User: The target is an acyl-CoA thioesterase from an Acidobacteriota bacterium.

Target sequence: MAAGSGWRDGWYIVPWQVIFRDIDTFGHVNNAVYFTYFEWARTSMWLELTGGSKSTDVSFIVVRAECDFRQQISMEPIEIRVRIGDMRTTAFDTHYEIRTSNGQQIAAIGKVVVVLFDWKKQMKTAITDELRKKVRLFQKEAE

Starting minibinder sequence: MKRYIVMRLRVRDENGKTKTKTKKVELKEGDTYRDHQILMDKMAEFIKKNPYIEYVSFELVED

Predicted structure:
Amino acid sequence: MAAGSGWRDGWYIVPWQVIFRDIDTFGHVNNAVYFTYFEWARTSMWLELTGGSKSTDVSFIVVRAECDFRQQISMEPIEIRVRIGDMRTTAFDTHYEIRTSNGQQIAAIGKVVVVLFDWKKQMKTAITDELRKKVRLFQKEAE
Amino acid sequence: MKRYIVMRLRVRDENGKTKTKTKKVELKEGDTYRDHQILMDKMAEFIKKNPYIEYVSFELVED
């Protein structure tokens, strides 16, 4: 869990300091790296939702992803925000914002659709009612 | 049934004109949903050829 991560304003928020490796030759974050930021935030949120309990055989398969790039990001502090949207049987939407200027400016808006997959069984796995309740609780309480 | 990754870009040229580009890549037999690395590599290559990207998406599609 990254230091300072947590639920706030209806989002799970991961603070991050952009590092030199993320920067292209023009001094800005490479657009492909934004999806790495999304993945990191999603994984951090997931670990908190599951209580850090091991389900080492279950992971995410990305079936759709998109990003709207609004502002370039330099080597600066950012917030990577994630929340869960529509939840289906084995799939759910995740929504993202990357914010600069201490959370005051949106630099990118993203969406990733994921499927829960059990790698040992080689099959999709259902989102449990318990997890659905936790998602609603944490996102509602974050206001 | 054939599976594809469909990638779409919206780019802005040096004159400020917006263009949409689409690339469809067939997934080979034996490829799995776990091929996120292949997807990321393909997207990174596509992005590298197109400065000033406003929007990108990719999606797994079956025919």
């Amino acid at each position: 869990m990254a230091a300072g991560s947590g639920w706030r304003d209806g989002w799970y928020i991961v603070p991050w300091q952009v590092i030199f490796r993320d920067i292209d030759t023009f001094g800005h974050v490479n657009n492909a790296v934004y999806f790495t930021y999304f993945e990191w935030a999603r994984t951090s949120m997931w670990l908190e939702l599951t209580g850090g309990s091991k389900s080492t055989d279950v992971s995410f398969i990305v079936v759709r992803a998109e990003c709207d790039f609004r502002q370039q990001i330099s080597m600066e502090p950012i917030e990577i925000r994630v929340r869960i949207g529509d939840m289906r049987t084995t799939a759910f939407d995740t929504h993202y914002e990357i914010r600069t200027s201490n959370g005051q400016q949106i630099a990118a808006i993203g969406k990733v659709v994921v499927v829960l997959f059990d790698w040992k069984k080689q099959m999709k796995t259902a989102i449990t009612d318990e997890l659905r309740k936790k998602v609603r609780l944490f996102q509602k309480e974050a206001e | 049934m054939k599976r594809y990754i469909v990638m779409r870009l919206r780019v802005r040229d040096e004159n400020g004109k917006t263009k949409t580009k689409t690339k469809k890549v067939e997934l080979k037999e034996g490829d799995t949903y776990r091929d996120h690395q292949i997807l990321m590599d393909k997207m990174a290559e596509f992005i590298k050829k197109n400065p000033y990207i406003e929007y990108v998406s990719f999606e797994l599609v079956e025919d």

Model: Every structure here is predicted, and each binding outcome is computed from those structures rather than measured.

User: What happens with R34V in the binder's helix 1, plus V56K and F58Q in its strand 3?

Model: This variant is predicted to weaken binding greatly, so the starting design remains the template. Originally, binder R34 rests against target W119, V56 against target F35 and F69, and F58 against target F35 and A65. The variant cannot be placed reliably on the target. Putting polar groups against aromatic rings is a likely cost, though no replacement can be blamed individually.

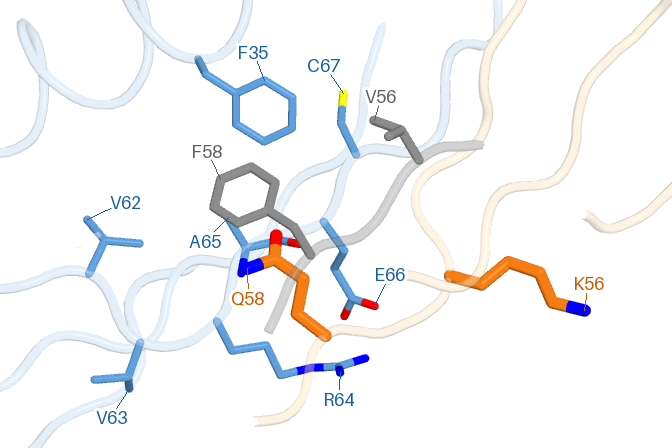
V56K and F58Q laid onto the template's pose near target F35, A65 and C67, with old side chains gray, new ones orange and target residues blue. Here and below, any dashes link polar atoms that lie close in one sampled model; only those that persist from model to model count as bonds in the text.

User: What about V56A alone?

Model: The predicted effect is positive, and A56 enters the template. Like valine, alanine touches target F35 and F69 and makes a backbone hydrogen bond to target C67. The unchanged contacts don't explain the gain, but a smaller side chain may let the two strands settle together more comfortably.

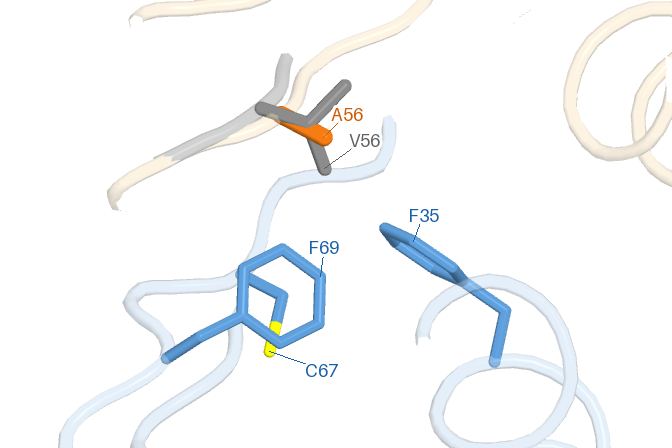
V56A beside target F35, C67 and F69.

User: And A56Q at the same position?

Model: It is predicted to weaken binding sharply, so alanine stays. Glutamine keeps alanine's contacts and also reaches target N31, hydrogen bonding to its backbone, while binder Y55 loses touch with target C67. The added bond apparently cannot pay for fitting a long polar side chain into a tight, hydrophobic spot.

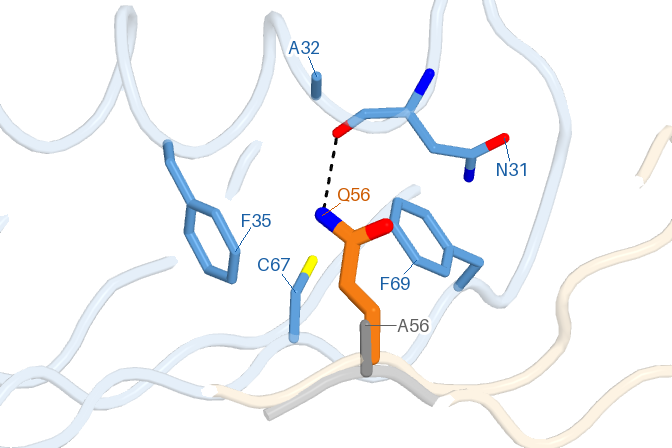
A56Q among target N31, F35, C67 and F69.

User: How does E29S in a loop fare with M40S and I47L in helix 1?

Model: Predicted binding is about the same, and the template is kept. Binder position 29 has no lasting contact with either side chain. M40S gives up a contact with target F35, whereas L47 adds F35 to the target N31 and A32 that isoleucine already touches. Elsewhere, binder T32 meets target I61 and F117, while binder Y33 leaves target I61 and binder H36 leaves target E39. These gains and losses may cancel.

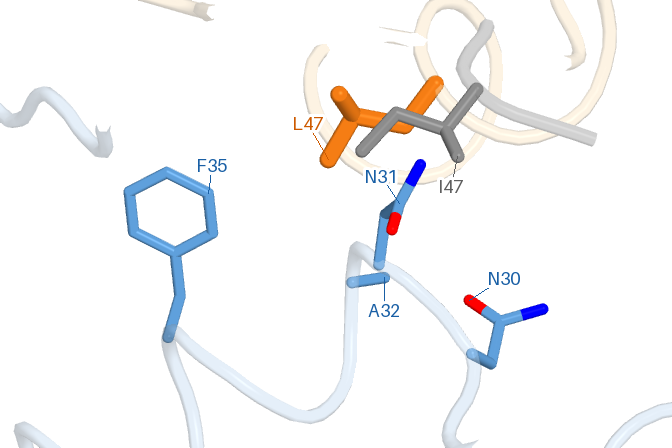
I47L near target N31, A32 and F35.

User: What do E54N, S57N and L60I do along strand 3?

Model: Their predicted effect is neutral, and none is carried forward. Binder positions 54 and 60 keep their backbone hydrogen bonds to target F69 and V63, and position 57 still lies against target E66. Position 60 loses its packing with V63, and binder R10 loses a salt bridge to target D68. Strand pairing uses main-chain atoms, which may explain the tolerance.

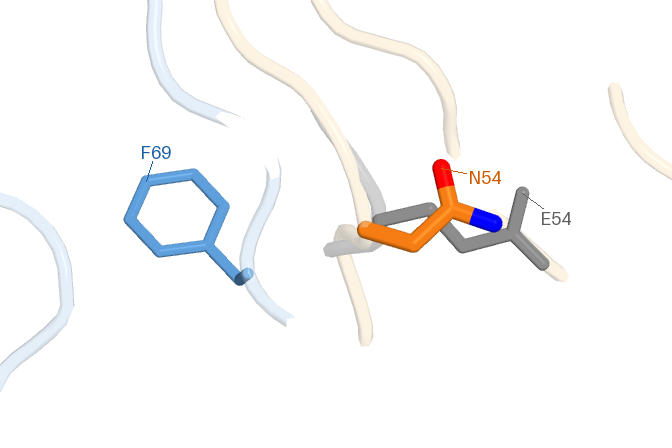
E54N next to target F69.

User: Suppose Y33S in helix 1 joins Y55H and F58Y in strand 3.

Model: Little change in binding is predicted, so the template stands. Binder S33 lacks tyrosine's contact with target I61. Binder Y55 hydrogen bonds to target R64 and E66, whereas H55 bonds to target E66, D68 and the C67 backbone. Binder Y58 retains target F35 and A65 and adds V62. The salt bridge from binder R10 to target D68 goes, as does a like-charge approach between binder R8 and target R64. A neutral total can hide opposing effects.

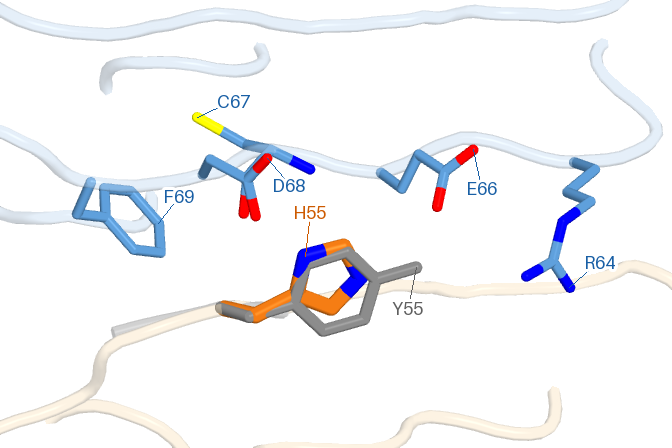
Y55H beside target R64, E66, C67 and D68.

User: What if Y55H comes with T32P and K48N in helix 1 instead?

Model: This combination is predicted to strengthen binding, and all three replacements join the template. Binder T32 and K48 have no consistent partners, but P32 nestles against target I61, F117 and W119, and N48 hydrogen bonds to target N30. Binder H55 again trades the bond to target R64 for bonds to D68 and the C67 backbone. Binder Y33 and H36 lose packing with target I61 and E39, respectively. Proline's nonpolar ring and asparagine's amide plausibly suit their new neighbors, although the credit cannot be divided.

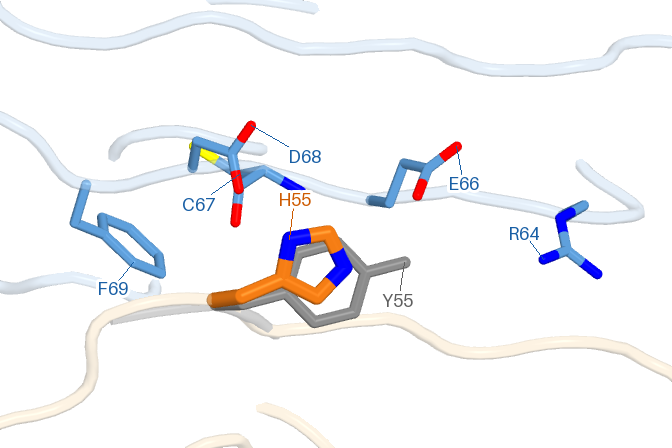
Y55H along target R64 and E66 through F69.

User: How about T20F in strand 2, with M40D and A44T in helix 1?

Model: The variant leaves predicted binding essentially level and is not adopted. Binder position 20 stays out of the interface. D40 exchanges methionine's contact with target F35 for a place near the similarly charged target E39, while T44 sits more fully against target A32 than alanine does. Better packing might offset the repulsion, or both may matter little.

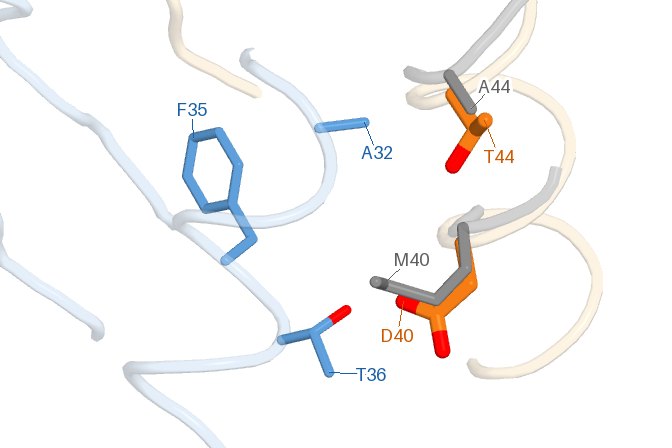
M40D and A44T near target A32, F35 and T36.

User: What follows from Y33F and I47K in helix 1, plus L60Y in strand 3?

Model: The predicted effect is negative, and the template is unchanged. Binder I47 touches target N31, A32 and F35, but K47 keeps only N31, with a hydrogen bond. F33 loses a faint contact with target W119, and Y60 leans on target V62 instead of V63. Binder P32 also parts from target I61 and F117, and binder N48 from target N30, despite new contacts such as binder P51 with target F26. Losing hydrophobic cover at position 47 is one possible cause.

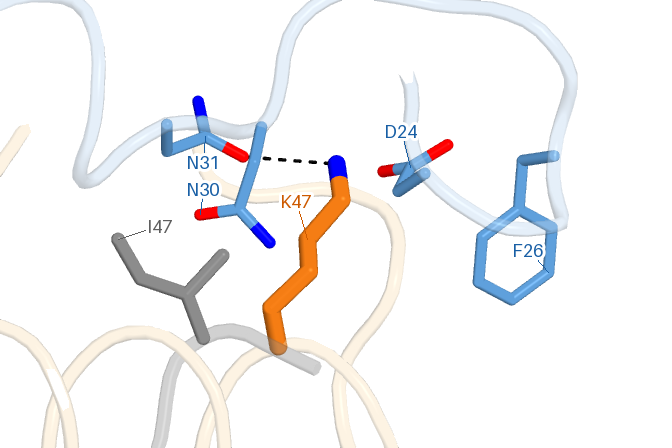
I47K near target D24, F26, N30 and N31, with the old binder laid onto the new pose.

User: What does L60I do by itself?

Model: It makes no appreciable difference to predicted binding, so leucine remains. Isoleucine preserves the backbone bond to target V63 without leucine's packing there. Binder H36 gains a contact with target V62, and binder H55 drops its bond to target E66. Leucine's particular shape seems dispensable.

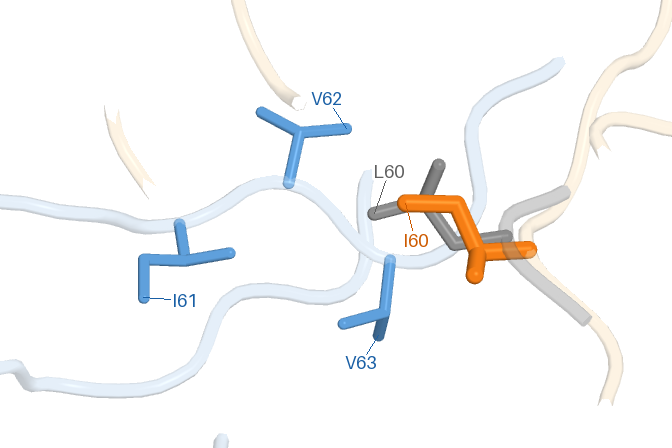
L60I beside target I61, V62 and V63.

User: And I47R in helix 1 together with H55M and A56I in strand 3?

Model: A large negative effect is predicted, and the variant is set aside. In the template, binder I47 covers target N31, A32 and F35, H55 hydrogen bonds along target E66 to D68, and A56 meets target F35 and F69. No trustworthy arrangement emerges for the variant, so its contacts are unknown. Charge at 47, lost polar bonds at 55 and crowding at 56 could each contribute.

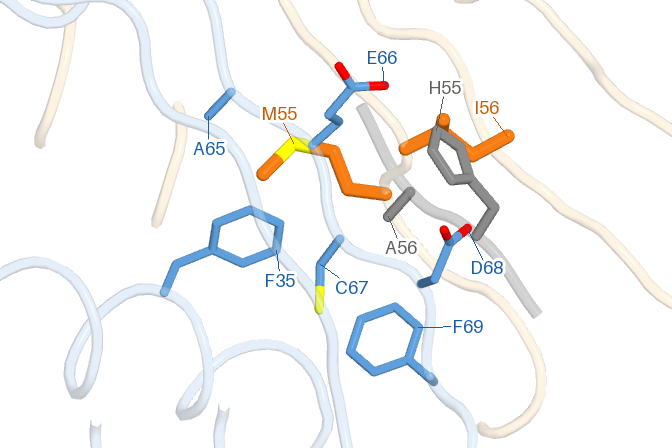
H55M and A56I laid onto the template's pose near target F35 and E66 through F69.

User: What is the effect of F58K alone?

Model: This replacement is predicted to weaken binding severely, so phenylalanine stays. The binder's ring contacts target F35, V62 and A65, while lysine keeps only A65, including the backbone bond. Binder P32 also loses target F117, and binder H55 its bond to target D68. Backbone pairing appears insufficient here without a side chain that covers the hydrophobic patch.

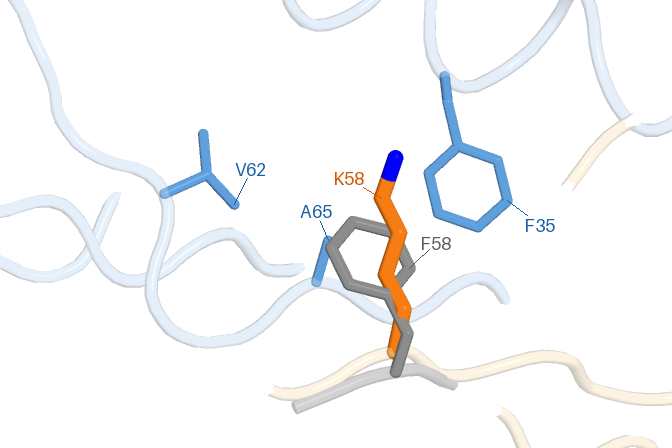
F58K facing target F35, V62 and A65.

User: How do M43R in helix 1, I53L in a loop and E59G in strand 3 turn out?

Model: Together they have a strongly negative predicted effect, and the template holds. Binder R43 still touches target F35 and L53 still touches target F69, but G59 loses glutamate's salt bridge and only grazes target V63 and R64. The binder shifts, separating its P32 from target I61 and breaking its N48 and H55 bonds to target N30 and E66. A charge beside F35, or a flexible glycine in the pairing strand, may be responsible.

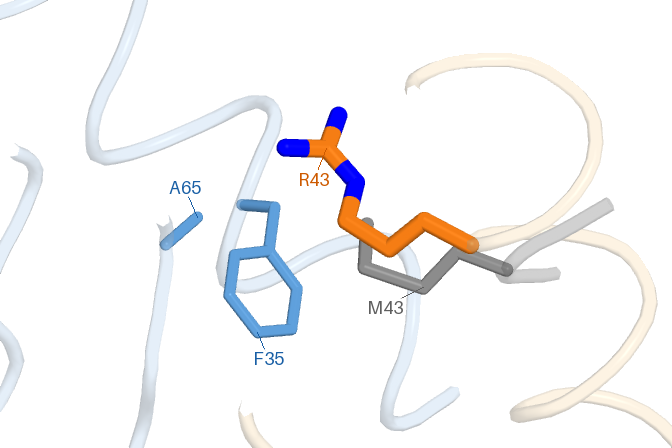
M43R near target F35 and A65.

User: What about E59L on its own?

Model: Predicted binding hardly moves, and E59 is retained. Leucine still lies against target R64, though it cannot form the salt bridge. Binder Y33 and H36 take over target I61 from binder P32, amid other rearrangements. The salt bridge therefore looks optional, and its loss alone probably doesn't explain the previous variant.

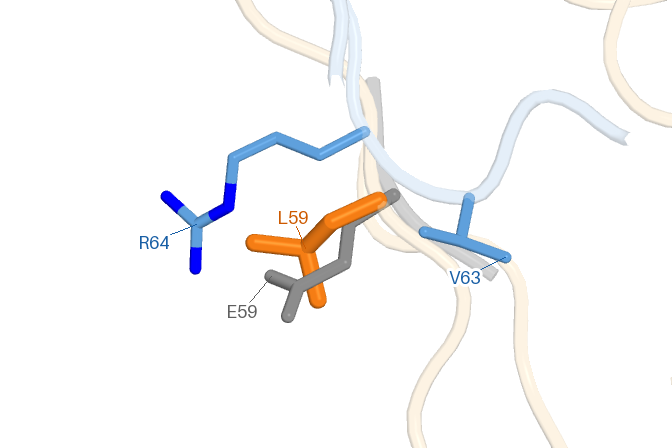
E59L beside target V63 and R64.

User: What does the loop replacement N15E do?

Model: The predicted effect is neutral, so the template keeps N15. Neither side chain engages the target, which probably explains why the added charge is tolerated.

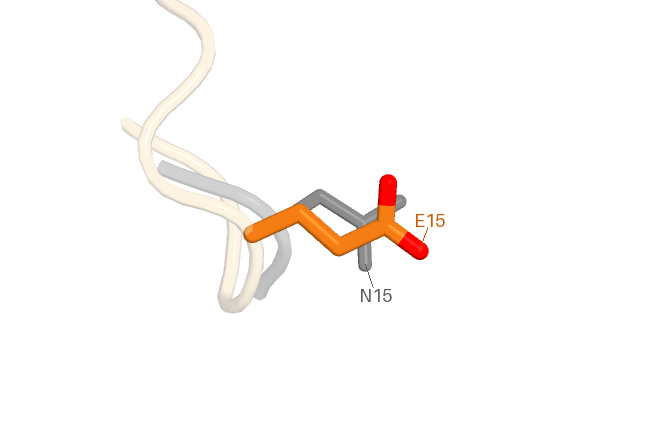
N15E, with no target residue close enough to draw.

User: How about H36S and I47L in helix 1, with S57V in strand 3?

Model: These are predicted to strengthen binding, and the variant becomes the template. Binder H36 only brushes target E39, whereas S36 sits against target I61 and hydrogen bonds to the V62 backbone. L47 keeps target A32 and F35 but leaves N31, and V57 touches target E66 as serine does. Binder Y33 gains target F117 and binder L39 gains target V62, while binder P32 loses target I61 and binder H55 loses target E66. A small serine may let the helix approach, and valine generally favors strands, but no replacement is isolated.

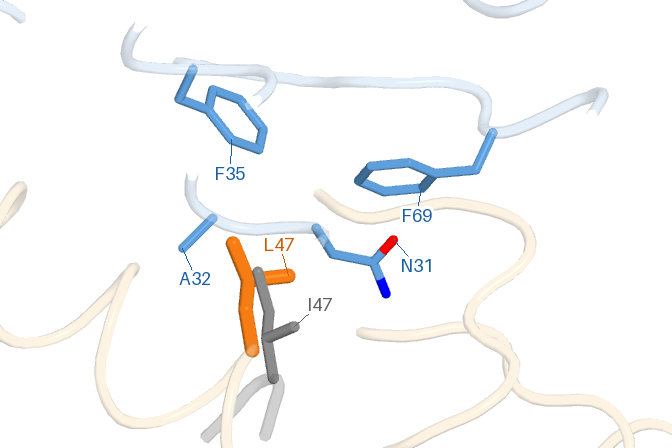
I47L among target N31, A32, F35 and F69.

User: What happens with F58Y alone on this template?

Model: It is predicted to weaken binding, so F58 stays. Tyrosine keeps target F35 and the backbone bond to target A65, and adds packing with A65. Binder P32 regains target I61, but binder L39 loses target V62. The hydroxyl may fit this nonpolar site awkwardly. In the earlier neutral variant containing F58Y, the accompanying replacements or the different template may have hidden that cost.

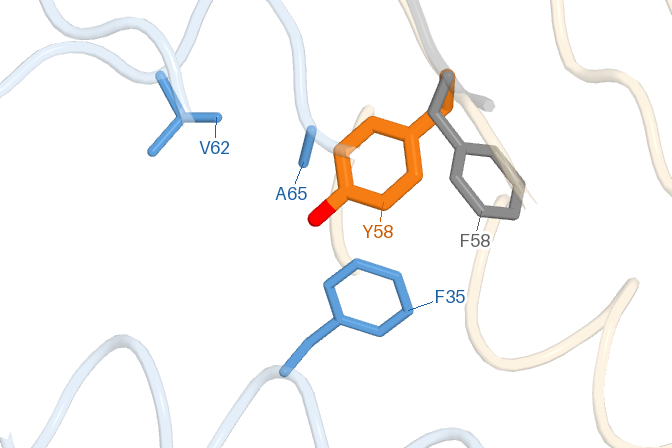
F58Y facing target F35, V62 and A65.

User: And K49E in helix 1?

Model: No real change in binding is predicted, and K49 is kept. Neither residue has a regular partner on the target, so the charge reversal probably goes unfelt. Elsewhere, binder L47 picks up target N31 and binder L39 leaves target V62.

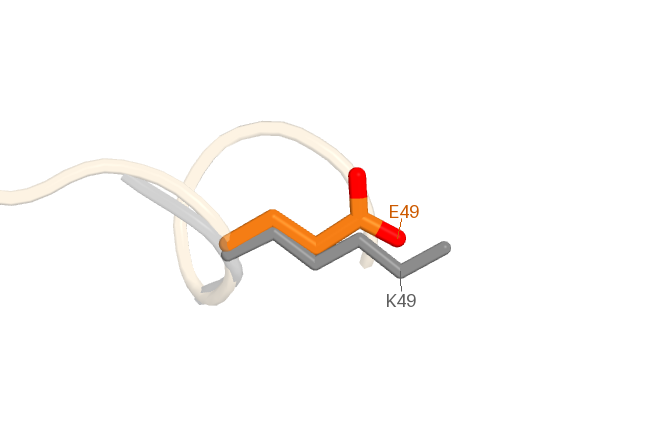
K49E, with no target residue within drawing range.

User: What does T20F in strand 2 do by itself?

Model: Its predicted effect is neutral too, leaving the template as it is. Like threonine, the ring finds no lasting target contact, and binder L39 slips away from target V62. Hydrophobic bulk outside the interface seems to offer nothing.

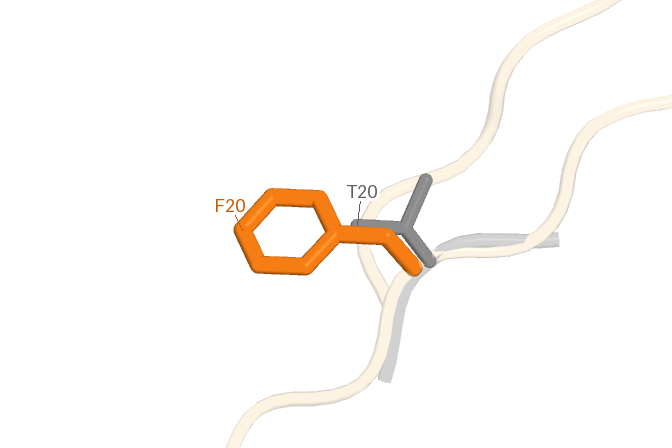
T20F, with no target residue near enough to show.

User: Which design is best overall?

Model: The template carrying T32P, H36S, I47L, K48N, Y55H, V56A and S57V is best. Together these replacements are predicted to strengthen binding greatly over the start, and the interface is modelled with confidence.

Its sequence is: MKRYIVMRLRVRDENGKTKTKTKKVELKEGDPYRDSQILMDKMAEFLNKNPYIEHAVFELVED

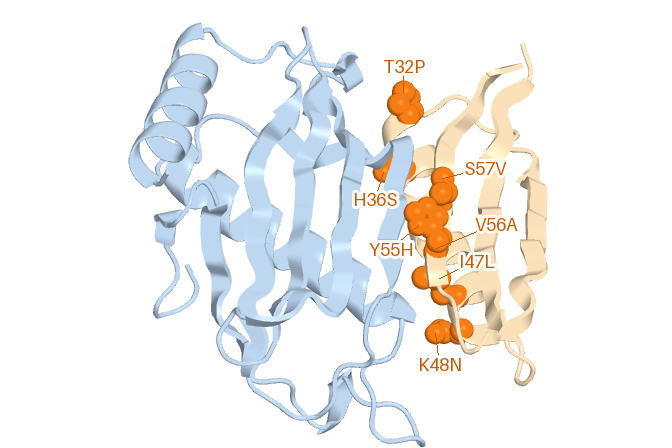
The whole final complex, with the target pale blue, the binder pale orange and side chains that differ from the start as orange spheres.

User: What does this target want from a binder?

Model: The predictions favor a strand that pairs with the target's own, with binder positions 54, 56, 58 and 60 making backbone hydrogen bonds to target F69, C67, A65 and V63. Single replacements give the clearest preferences: a small alanine at 56, and phenylalanine at 58 against target F35. Binder position 59 accepts glutamate or leucine, and 60 accepts leucine or isoleucine.

They also favor a helix lying alongside, with nonpolar binder M43 and L47 covering target F35, binder L39 and M40 against target V62, and binder P32 and Y33 against target F117. Polar binder S36, N48 and H55 add hydrogen bonds to the target's V62 backbone, N30 and C67 backbone, respectively, and binder V57 rests on target E66. Support for the replacements at 32, 36, 47, 48, 55 and 57 comes only from combinations.

The predictions argue against a long polar side chain at binder position 56, lysine at 58 and, less strongly, tyrosine at 58. Combined variants also caution against positive charges at 43 or 47 and glycine at 59. Replacements outside the interface, at 15, 20 and 49, bring no predicted benefit.